Designing a minibinder for an archaeal acetyltransferase

The target is ribosomal protein S18-alanine N-acetyltransferase from Methanopyri.

Target sequence: MTGAEGVRYTDRYGNPILVRRAKKSDLPRITEIEELAFPKSPYPTYVFLWNLSCNPEGFLVAERCGEVAGYIIFETRPLSGEGHIVSIAVHPDHRRVGVGTVLMAEAERRIAEAGYDVVRLEVRESNFGARRFYERLGYRPERRVPRYYDDGETAIVMVKELRRDEEASPSRRVDR

The binder is a helical miniprotein of 63 residues, and it starts as: NSFFKAIKNLQLKDEIFSTLHIIRQYSDDLGLIARAMNIAKQAAKSDDEEELRKKLEEVKALL

Predicted starting complex, target first:
């Protein structure tokens, strides 16, 4: 194996972050992260099982300090011509050291490589922390979708235009 | 028995989630996608075949 599934990054303190495809043995930890990040409406385990089977290229984890620190689920949508960030979560013990940024960067890189130059996501209107996080990454609010979430909360749709140029991310190392 | 019920329920969930995937691939109606996502999330929590069959009908109606 050439190591093409894993991409190495560095956190704020110099610790390695490995981004790789999720695997079934990750599910207990991913479920724990999900419940901590989204206590009001966590995805049930079956959502992750389905993505392992049917969206394996869009389901990544970040390893840091010997454990899974976070996950991301993304997809490409041919009709709208976009990549879409479906879900991202970082374990509380691994927050604010760059894990979320690394997961987003790798998803965006893979979306660009698949030929898409725009990425969209939805975030709760009240989640100001996540909205600021996405704004720092170059996402801009595009519109509001009332009653998007199952508790009736409005979503903010945020959008980012990507560059599909062949240059690698400055912070990324690729094993071939 | 319970083994065969579990297999049927997994088959119904797989069909519901595959339908959601199609909807997300081929719709730009975020309200419709949100409804489909809610149906699929409810289905993922269920162990009741009758409820799952109903959820499958509901999500297919959004195609």
């Amino acid at each position: 194996m050439t190591g093409a599934e894993g991409v190495r990054y560095t956190d704020r303190y110099g610790n390695p972050i490995l981004v790789r495809r999720a695997k079934k043995s990750d599910l207990p930890r991913i479920t724990e992260i999900e419940e901590l990040a989204f206590p009001k409406s966590p995805y049930p385990t079956y959502v992750f099982l389905w993505n392992l089977s049917c969206n394996p290229e869009g389901f990544l984890v970040a390893e840091r300090c010997g454990e899974v620190a976070g996950y991301i689920i993304f997809e490409t949508r041919p009709l709208s011509g976009e990549g879409h960030i479906v879900s991202i979560a970082v374990h509380p013990d691994h927050r604010r050291v760059g894990v979320g940024t690394v997961l987003m960067a790798e998803a965006e890189r893979r979306i660009a490589e698949a030929g898409y130059d725009v990425v969209r996501l939805e975030v709760r209107e009240s989640n100001f922390g996540a909205r600021r996080f996405y704004e720092r990454l170059g996402y801009r609010p595009e519109r509001r979708v009332p009653r998007y979430y199952d508790d009736g909360e409005t979503a903010i749709v945020m959008v980012k235009e990507l560059r599909r140029d062949e240059e690698a991310s400055p912070s990324r190392r690729v094993d071939r | 028995n319970s083994f065969f019920k579990a297999i049927k329920n997994l088959q119904l969930k797989d069909e519901i989630f595959s339908t959601l995937h199609i909807i997300r691939q081929y719709s730009d109606d975020l309200g419709l996608i949100a409804r489909a996502m809610n149906i699929a999330k409810q289905a993922a929590k269920s162990d009741d075949e009758e409820e799952l069959r109903k959820k499958l009908e509901e999500v297919k109606a959004l195609l």

The site on the target includes a largely aromatic stretch from Ser41 to Trp50, a strand and loop from Glu75 to Ser80, and another strand and loop from Arg143 to Asp150. The binder's first helix lies against Tyr46, Val47, Trp50 and the Glu75 region, while its second runs from Val145 toward Pro44. Every structure and outcome here is a model's prediction, and none comes from an experiment. All substitutions are in the binder, and each candidate is made from the running best, initially the starting design.

1. Q: Which direction does predicted binding move with methionine 37 to glutamine? A: Upward. In the second helix, methionine only grazes the target's Tyr43 and Tyr148, whereas glutamine hydrogen-bonds to Tyr148. An amide plausibly suits a tyrosine's polar hydroxyl better. Elsewhere, the binder's Leu10 gains contact with the target's Tyr46, while its Arg24 and Lys41 lose some packing. Gln37 is carried forward.

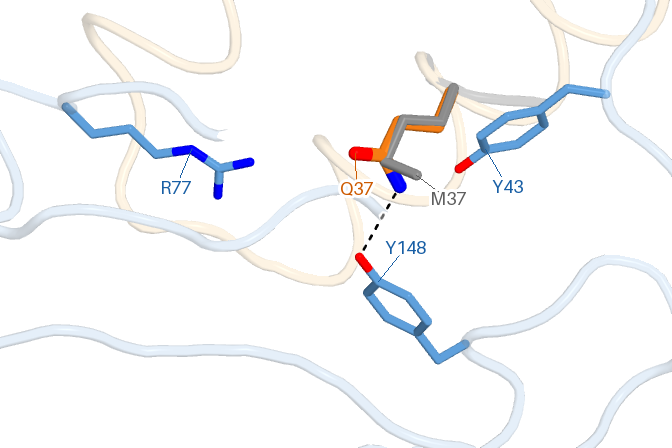
Methionine 37 to glutamine, with the old side chain in gray, the new in orange, and the target's Tyr43, Arg77 and Tyr148 in blue. Here and below, any dashes link polar atoms that lie close in one sampled model; some don't hold up in repeat predictions, and the text doesn't count them.

2. Q: Is the interaction likely to be reinforced by glutamine 25 to glutamate with serine 27 to alanine? A: No, likely badly undermined. Gln25, in the first helix, hydrogen-bonds to the backbone of the target's Thr76. Glutamate still lies against Pro78 and Leu79 but loses that bond, perhaps because it has no hydrogen to donate. Loop position 27 also gives up its faint touch on the target, so blame cannot be assigned.

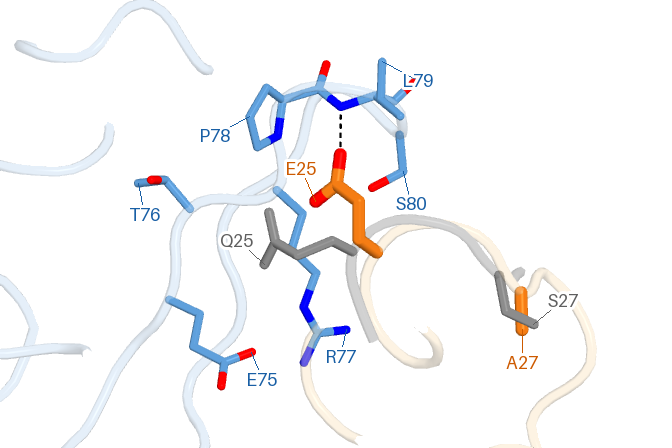
Glutamine 25 to glutamate and serine 27 to alanine, beside target residues Glu75 through Ser80.

3. Q: Is the asparagine 38 to tyrosine variant predicted to bind more tightly or more loosely than the running best? A: Neither; it binds about as well. Asparagine brushes the target's Asp150, and tyrosine rests against it. A ring beside a carboxylate probably offers little, and Asn38 stays.

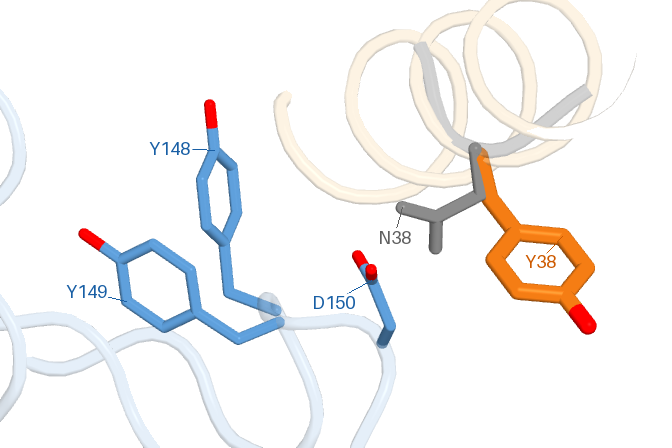
Asparagine 38 to tyrosine, near the target's Tyr148, Tyr149 and Asp150.

4. Q: Where does computed binding go with glutamine 37 to tyrosine and lysine 45 to methionine? A: Sharply downward. The new tyrosine leans on the target's Tyr43, but the hydrogen bond to Tyr148 is gone. Methionine meets Pro44 as lysine does. The missing bond is a reasonable suspect, though this pair cannot isolate it.

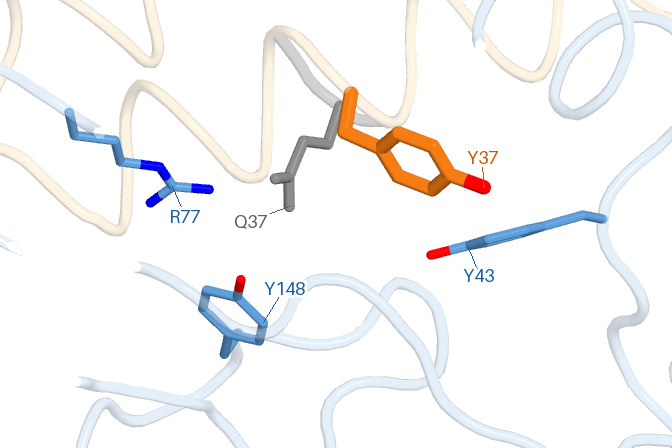
Glutamine 37 to tyrosine, with the target's Tyr43, Arg77 and Tyr148.

5. Q: Are alanine 34 to aspartate and glutamine 37 to methionine likely to strengthen the interaction? A: No, they likely weaken it greatly. The model finds no reliable placement for the binder, so there are no new contacts to read. This candidate is simply the starting design plus Asp34, which points to the aspartate. Ala34 sits against the target's Tyr148, where burying a charge would presumably be costly.

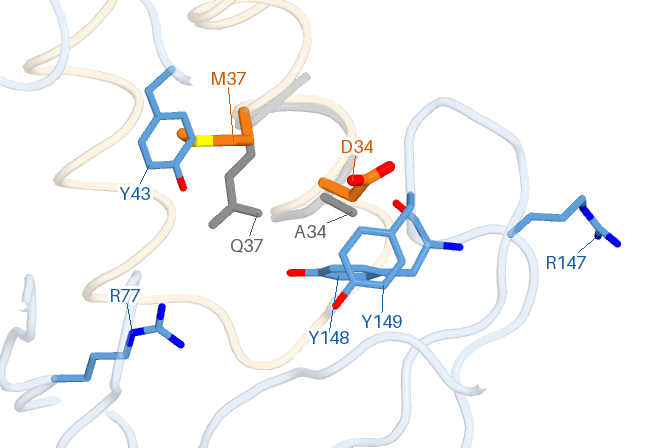
Alanine 34 to aspartate and glutamine 37 to methionine, with the target's Tyr43, Arg77 and Arg147 through Tyr149.

6. Q: With arginine 24 to glutamine and lysine 41 to glutamate, do we expect tighter or looser binding? A: Much looser. Arg24 forms a salt bridge with the target's Glu75, despite the like charge of Arg77 nearby, and glutamine hardly reaches either. Lys41 bonds to the target's Ser41 and pairs with Asp150, while glutamate merely rests on Tyr43. Both salt bridges vanish together, so their separate worth is unknown.

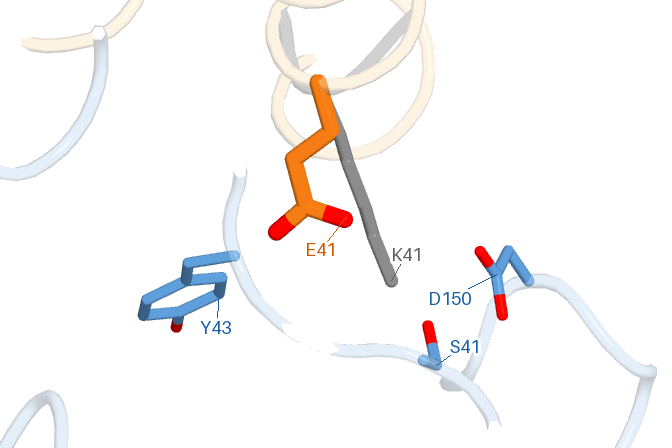
Lysine 41 to glutamate, among the target's Ser41, Tyr43 and Asp150.

7. Q: Which way does alanine 44 to valine move predicted binding? A: Downward. Both side chains sit against the target's Pro44 and Tyr46. The binder's Lys13 gains a backbone hydrogen bond with Tyr46, but its Lys45 loses Pro44. Valine's extra bulk may nudge the second helix out of place.

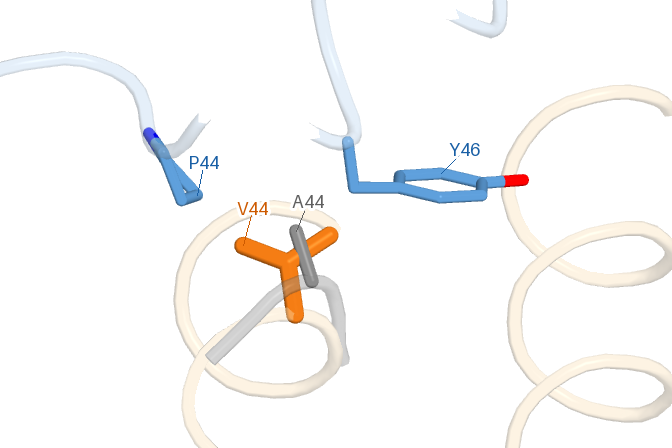
Alanine 44 to valine, against the target's Pro44 and Tyr46.

8. Q: Is the interaction likely to be reinforced by leucine 10 to glutamate? A: No, likely left as is. Leucine in the first helix lies against the target's Tyr46, and glutamate only skims it. That contact appears to contribute little, and Leu10 stays.

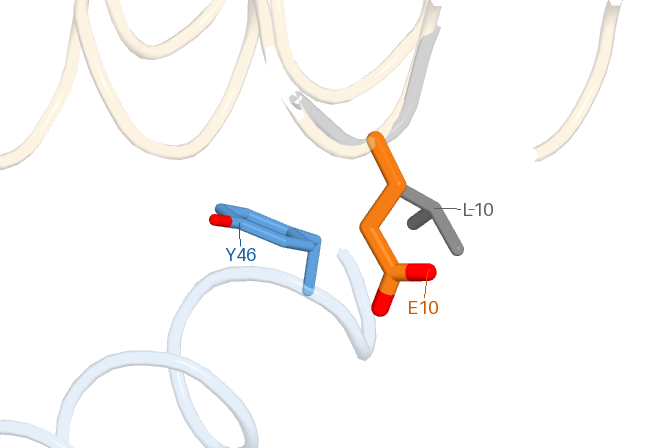
Leucine 10 to glutamate, beside the target's Tyr46.

9. Q: Does the glycine 31 to leucine variant bind more tightly or more loosely in the model? A: More tightly than the running best. Glycine makes no lasting contact, whereas leucine reaches the target's Val145. Covering that nonpolar side chain probably helps, and leucine may also steady the second helix, since it favors helices far more than glycine does. Leu31 joins Gln37 in the running best.

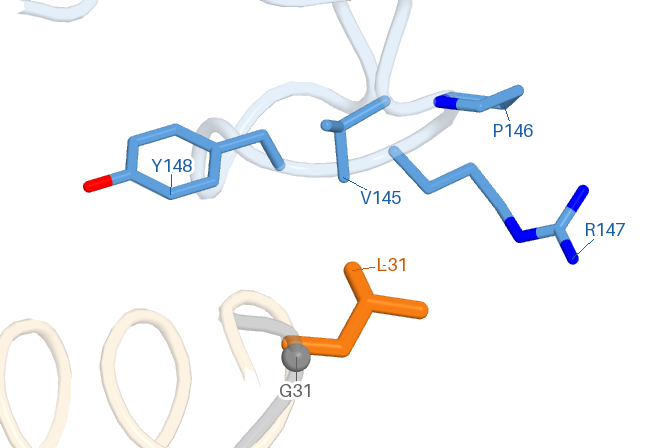
Glycine 31 to leucine, with target residues Val145 through Tyr148.

10. Q: Which direction does computed binding take with alanine 44 to leucine? A: Downward. Leucine touches the target's Tyr46 as well as Pro44, and the binder's Lys41 recovers a salt bridge with Asp150 that the running best lacks. Yet the binder's Lys45 loses Pro44, just as with valine. Both results suggest that position 44 has room only for something small.

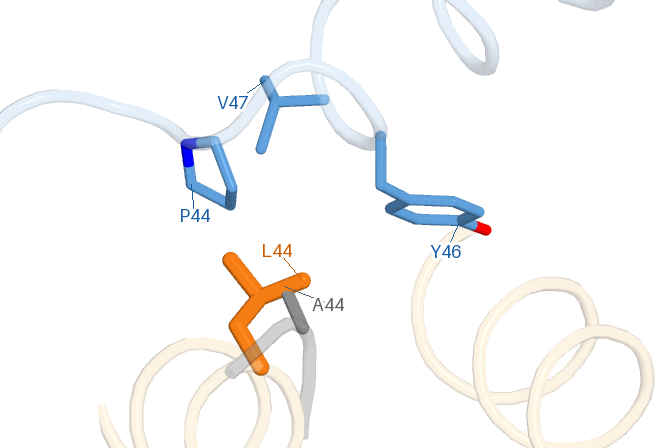
Alanine 44 to leucine, with the target's Pro44, Tyr46 and Val47.

11. Q: Are leucine 30 to phenylalanine and asparagine 38 to glutamine likely to reinforce the interaction? A: No, they likely undermine it severely. Phenylalanine extends leucine's contact with the target's Val145 to Arg143 and Val157, and glutamine settles against Asp150. These added contacts do not explain the loss. Crowding by the ring is conceivable, but neither substitution is tested alone.

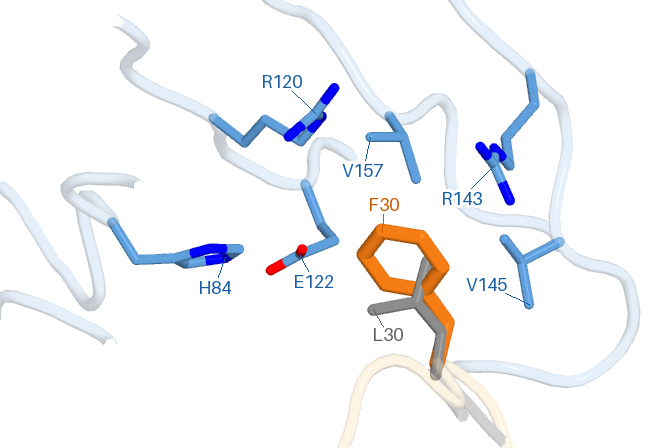
Leucine 30 to phenylalanine, with the target's Arg143, Val145, Val157 and their neighbors.

12. Q: Should alanine 34 to methionine with lysine 45 to serine bind more tightly or more loosely? A: More loosely, the model predicts. Methionine keeps alanine's contact with the target's Tyr148, but the binder's Gln37 no longer bonds to that tyrosine. Serine, shorter than lysine, scarcely reaches Pro44. Crowding at one position or lost reach at the other could be responsible.

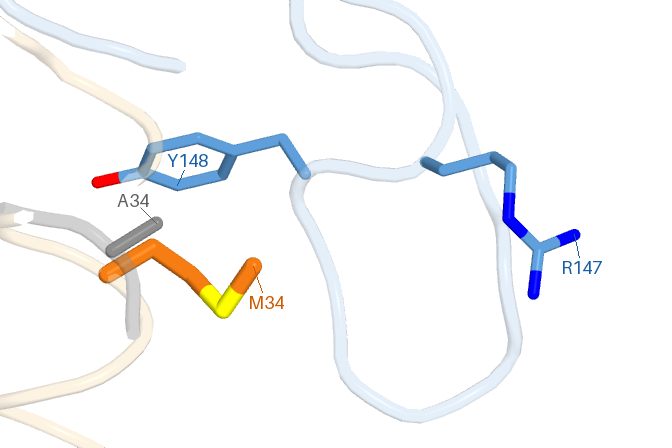
Alanine 34 to methionine, beside the target's Arg147 and Tyr148.

13. Q: Where does predicted binding move with glutamine 25 to asparagine? A: Downward. Asparagine keeps the contact with the target's Pro78 and the backbone-to-backbone bond with Leu79, but loses the hydrogen bond to Thr76. It is the same amide, one carbon shorter, so this position seems to need reach as well as a donor.

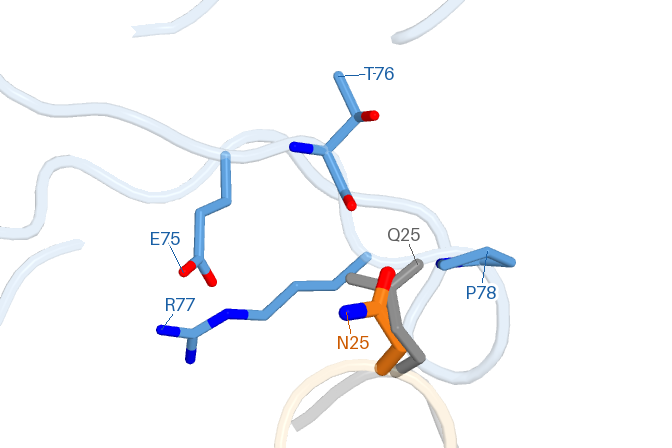
Glutamine 25 to asparagine, with target residues Glu75 through Pro78.

14. Q: Is glutamine 42 to serine likely to strengthen the interaction? A: No, it likely changes little. Although this position is in the second helix, neither side chain holds a contact with the target. Gln42 stays.

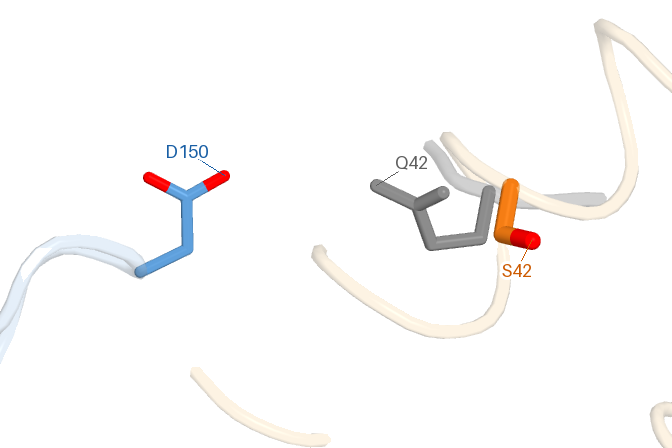
Glutamine 42 to serine, shown with the target's Asp150.

15. Q: Is the variant with lysine 13 to tyrosine and leucine 31 to lysine expected to bind more tightly or more loosely? A: More loosely. Tyrosine meets the target's Tyr46 as lysine does. Lys31 still touches Val145 and adds Pro146, but it brings a charge to a nonpolar patch. That mismatch may be the cost, although Tyr13 cannot be excluded.

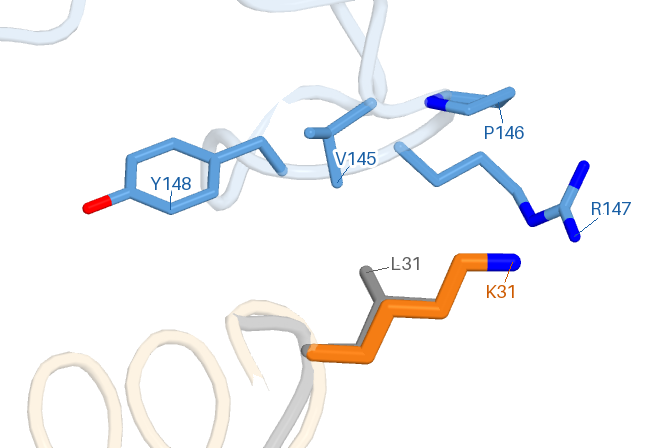
Leucine 31 to lysine, with target residues Val145 through Tyr148.

16. Q: Which direction does predicted binding move with leucine 10 to glutamate, now that Leu31 is present? A: Nowhere; it stays about flat. Contact with the target's Tyr46 again fades to a graze, supporting the idea that position 10 is peripheral. Leucine is retained.

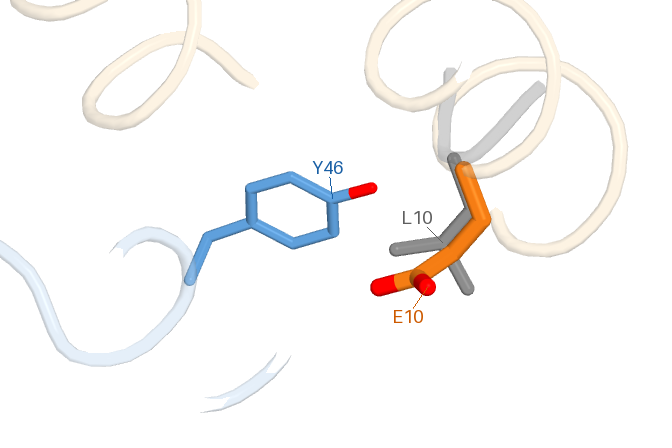
Leucine 10 to glutamate, next to the target's Tyr46.

17. Q: Is the interaction likely to be reinforced by glutamine 25 to arginine with leucine 63 to glutamine? A: Yes, likely reinforced. Arginine, a long hydrogen-bond donor, preserves glutamine's contacts with the target's Thr76, Pro78 and Leu79, and the binder's Tyr26 now rests on Pro78. Position 63, at the chain's end, stays clear of the target. The new Tyr26 contact may help, but neither substitution can take sole credit. Both are carried forward.

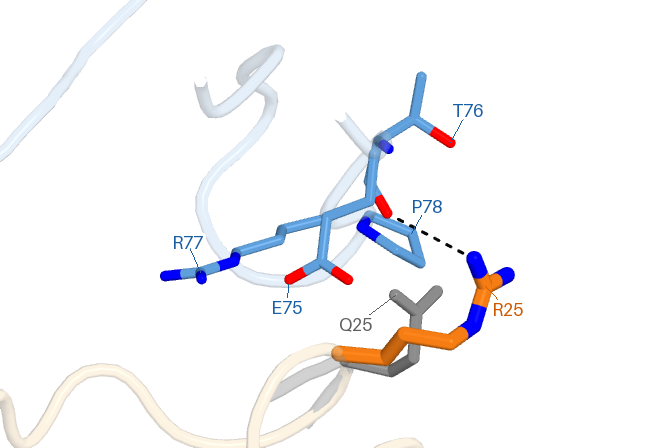
Glutamine 25 to arginine, with target residues Glu75 through Pro78.

That candidate is the overall best, carrying Arg25, Leu31, Gln37 and Gln63. It is predicted to bind far better than the starting design, and its modelled interface is confident.

Final sequence: NSFFKAIKNLQLKDEIFSTLHIIRRYSDDLLLIARAQNIAKQAAKSDDEEELRKKLEEVKALQ

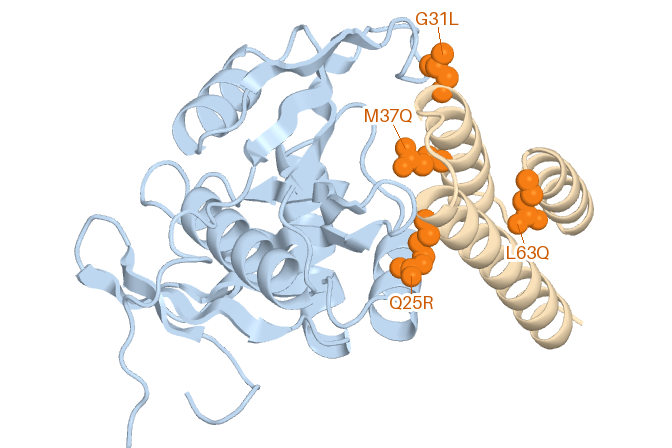
The whole final complex, with the target in pale blue, the binder in pale orange, and side chains that differ from the start as orange spheres.

What does this target want? On the binder's first helix, the predictions favor a long donor at position 25, arginine or glutamine, that reaches the backbone of the target's Thr76. Arg24 pairs with the target's Glu75, though its value is never tested alone. The binder's Phe17 and His21 cover the target's Trp50, and its Asp14 bonds with Tyr46, but none of the three is varied.

On the second helix, the predictions favor leucine at 31 against the target's Val145, glutamine at 37 to bond with Tyr148, and alanine at 34 and 44, where space appears tight. The binder's Lys41 bonds to the target's Ser41 and its Lys45 rests on Pro44. Both seem worth keeping, on the evidence of paired substitutions only. Positions 10, 38 and 42 each tolerate the replacement tried there alone.

The predictions argue against aspartate at 34, bulk at 44 and a shorter amide at 25. Less certainly, they disfavor acids at 25 and 41, lysine at 31, and aromatic rings at 30 and 37. Added contacts alone do not ensure better predicted binding, so favor side chains that fit the space and preserve the hydrogen bonds to the target's Thr76 and Tyr148.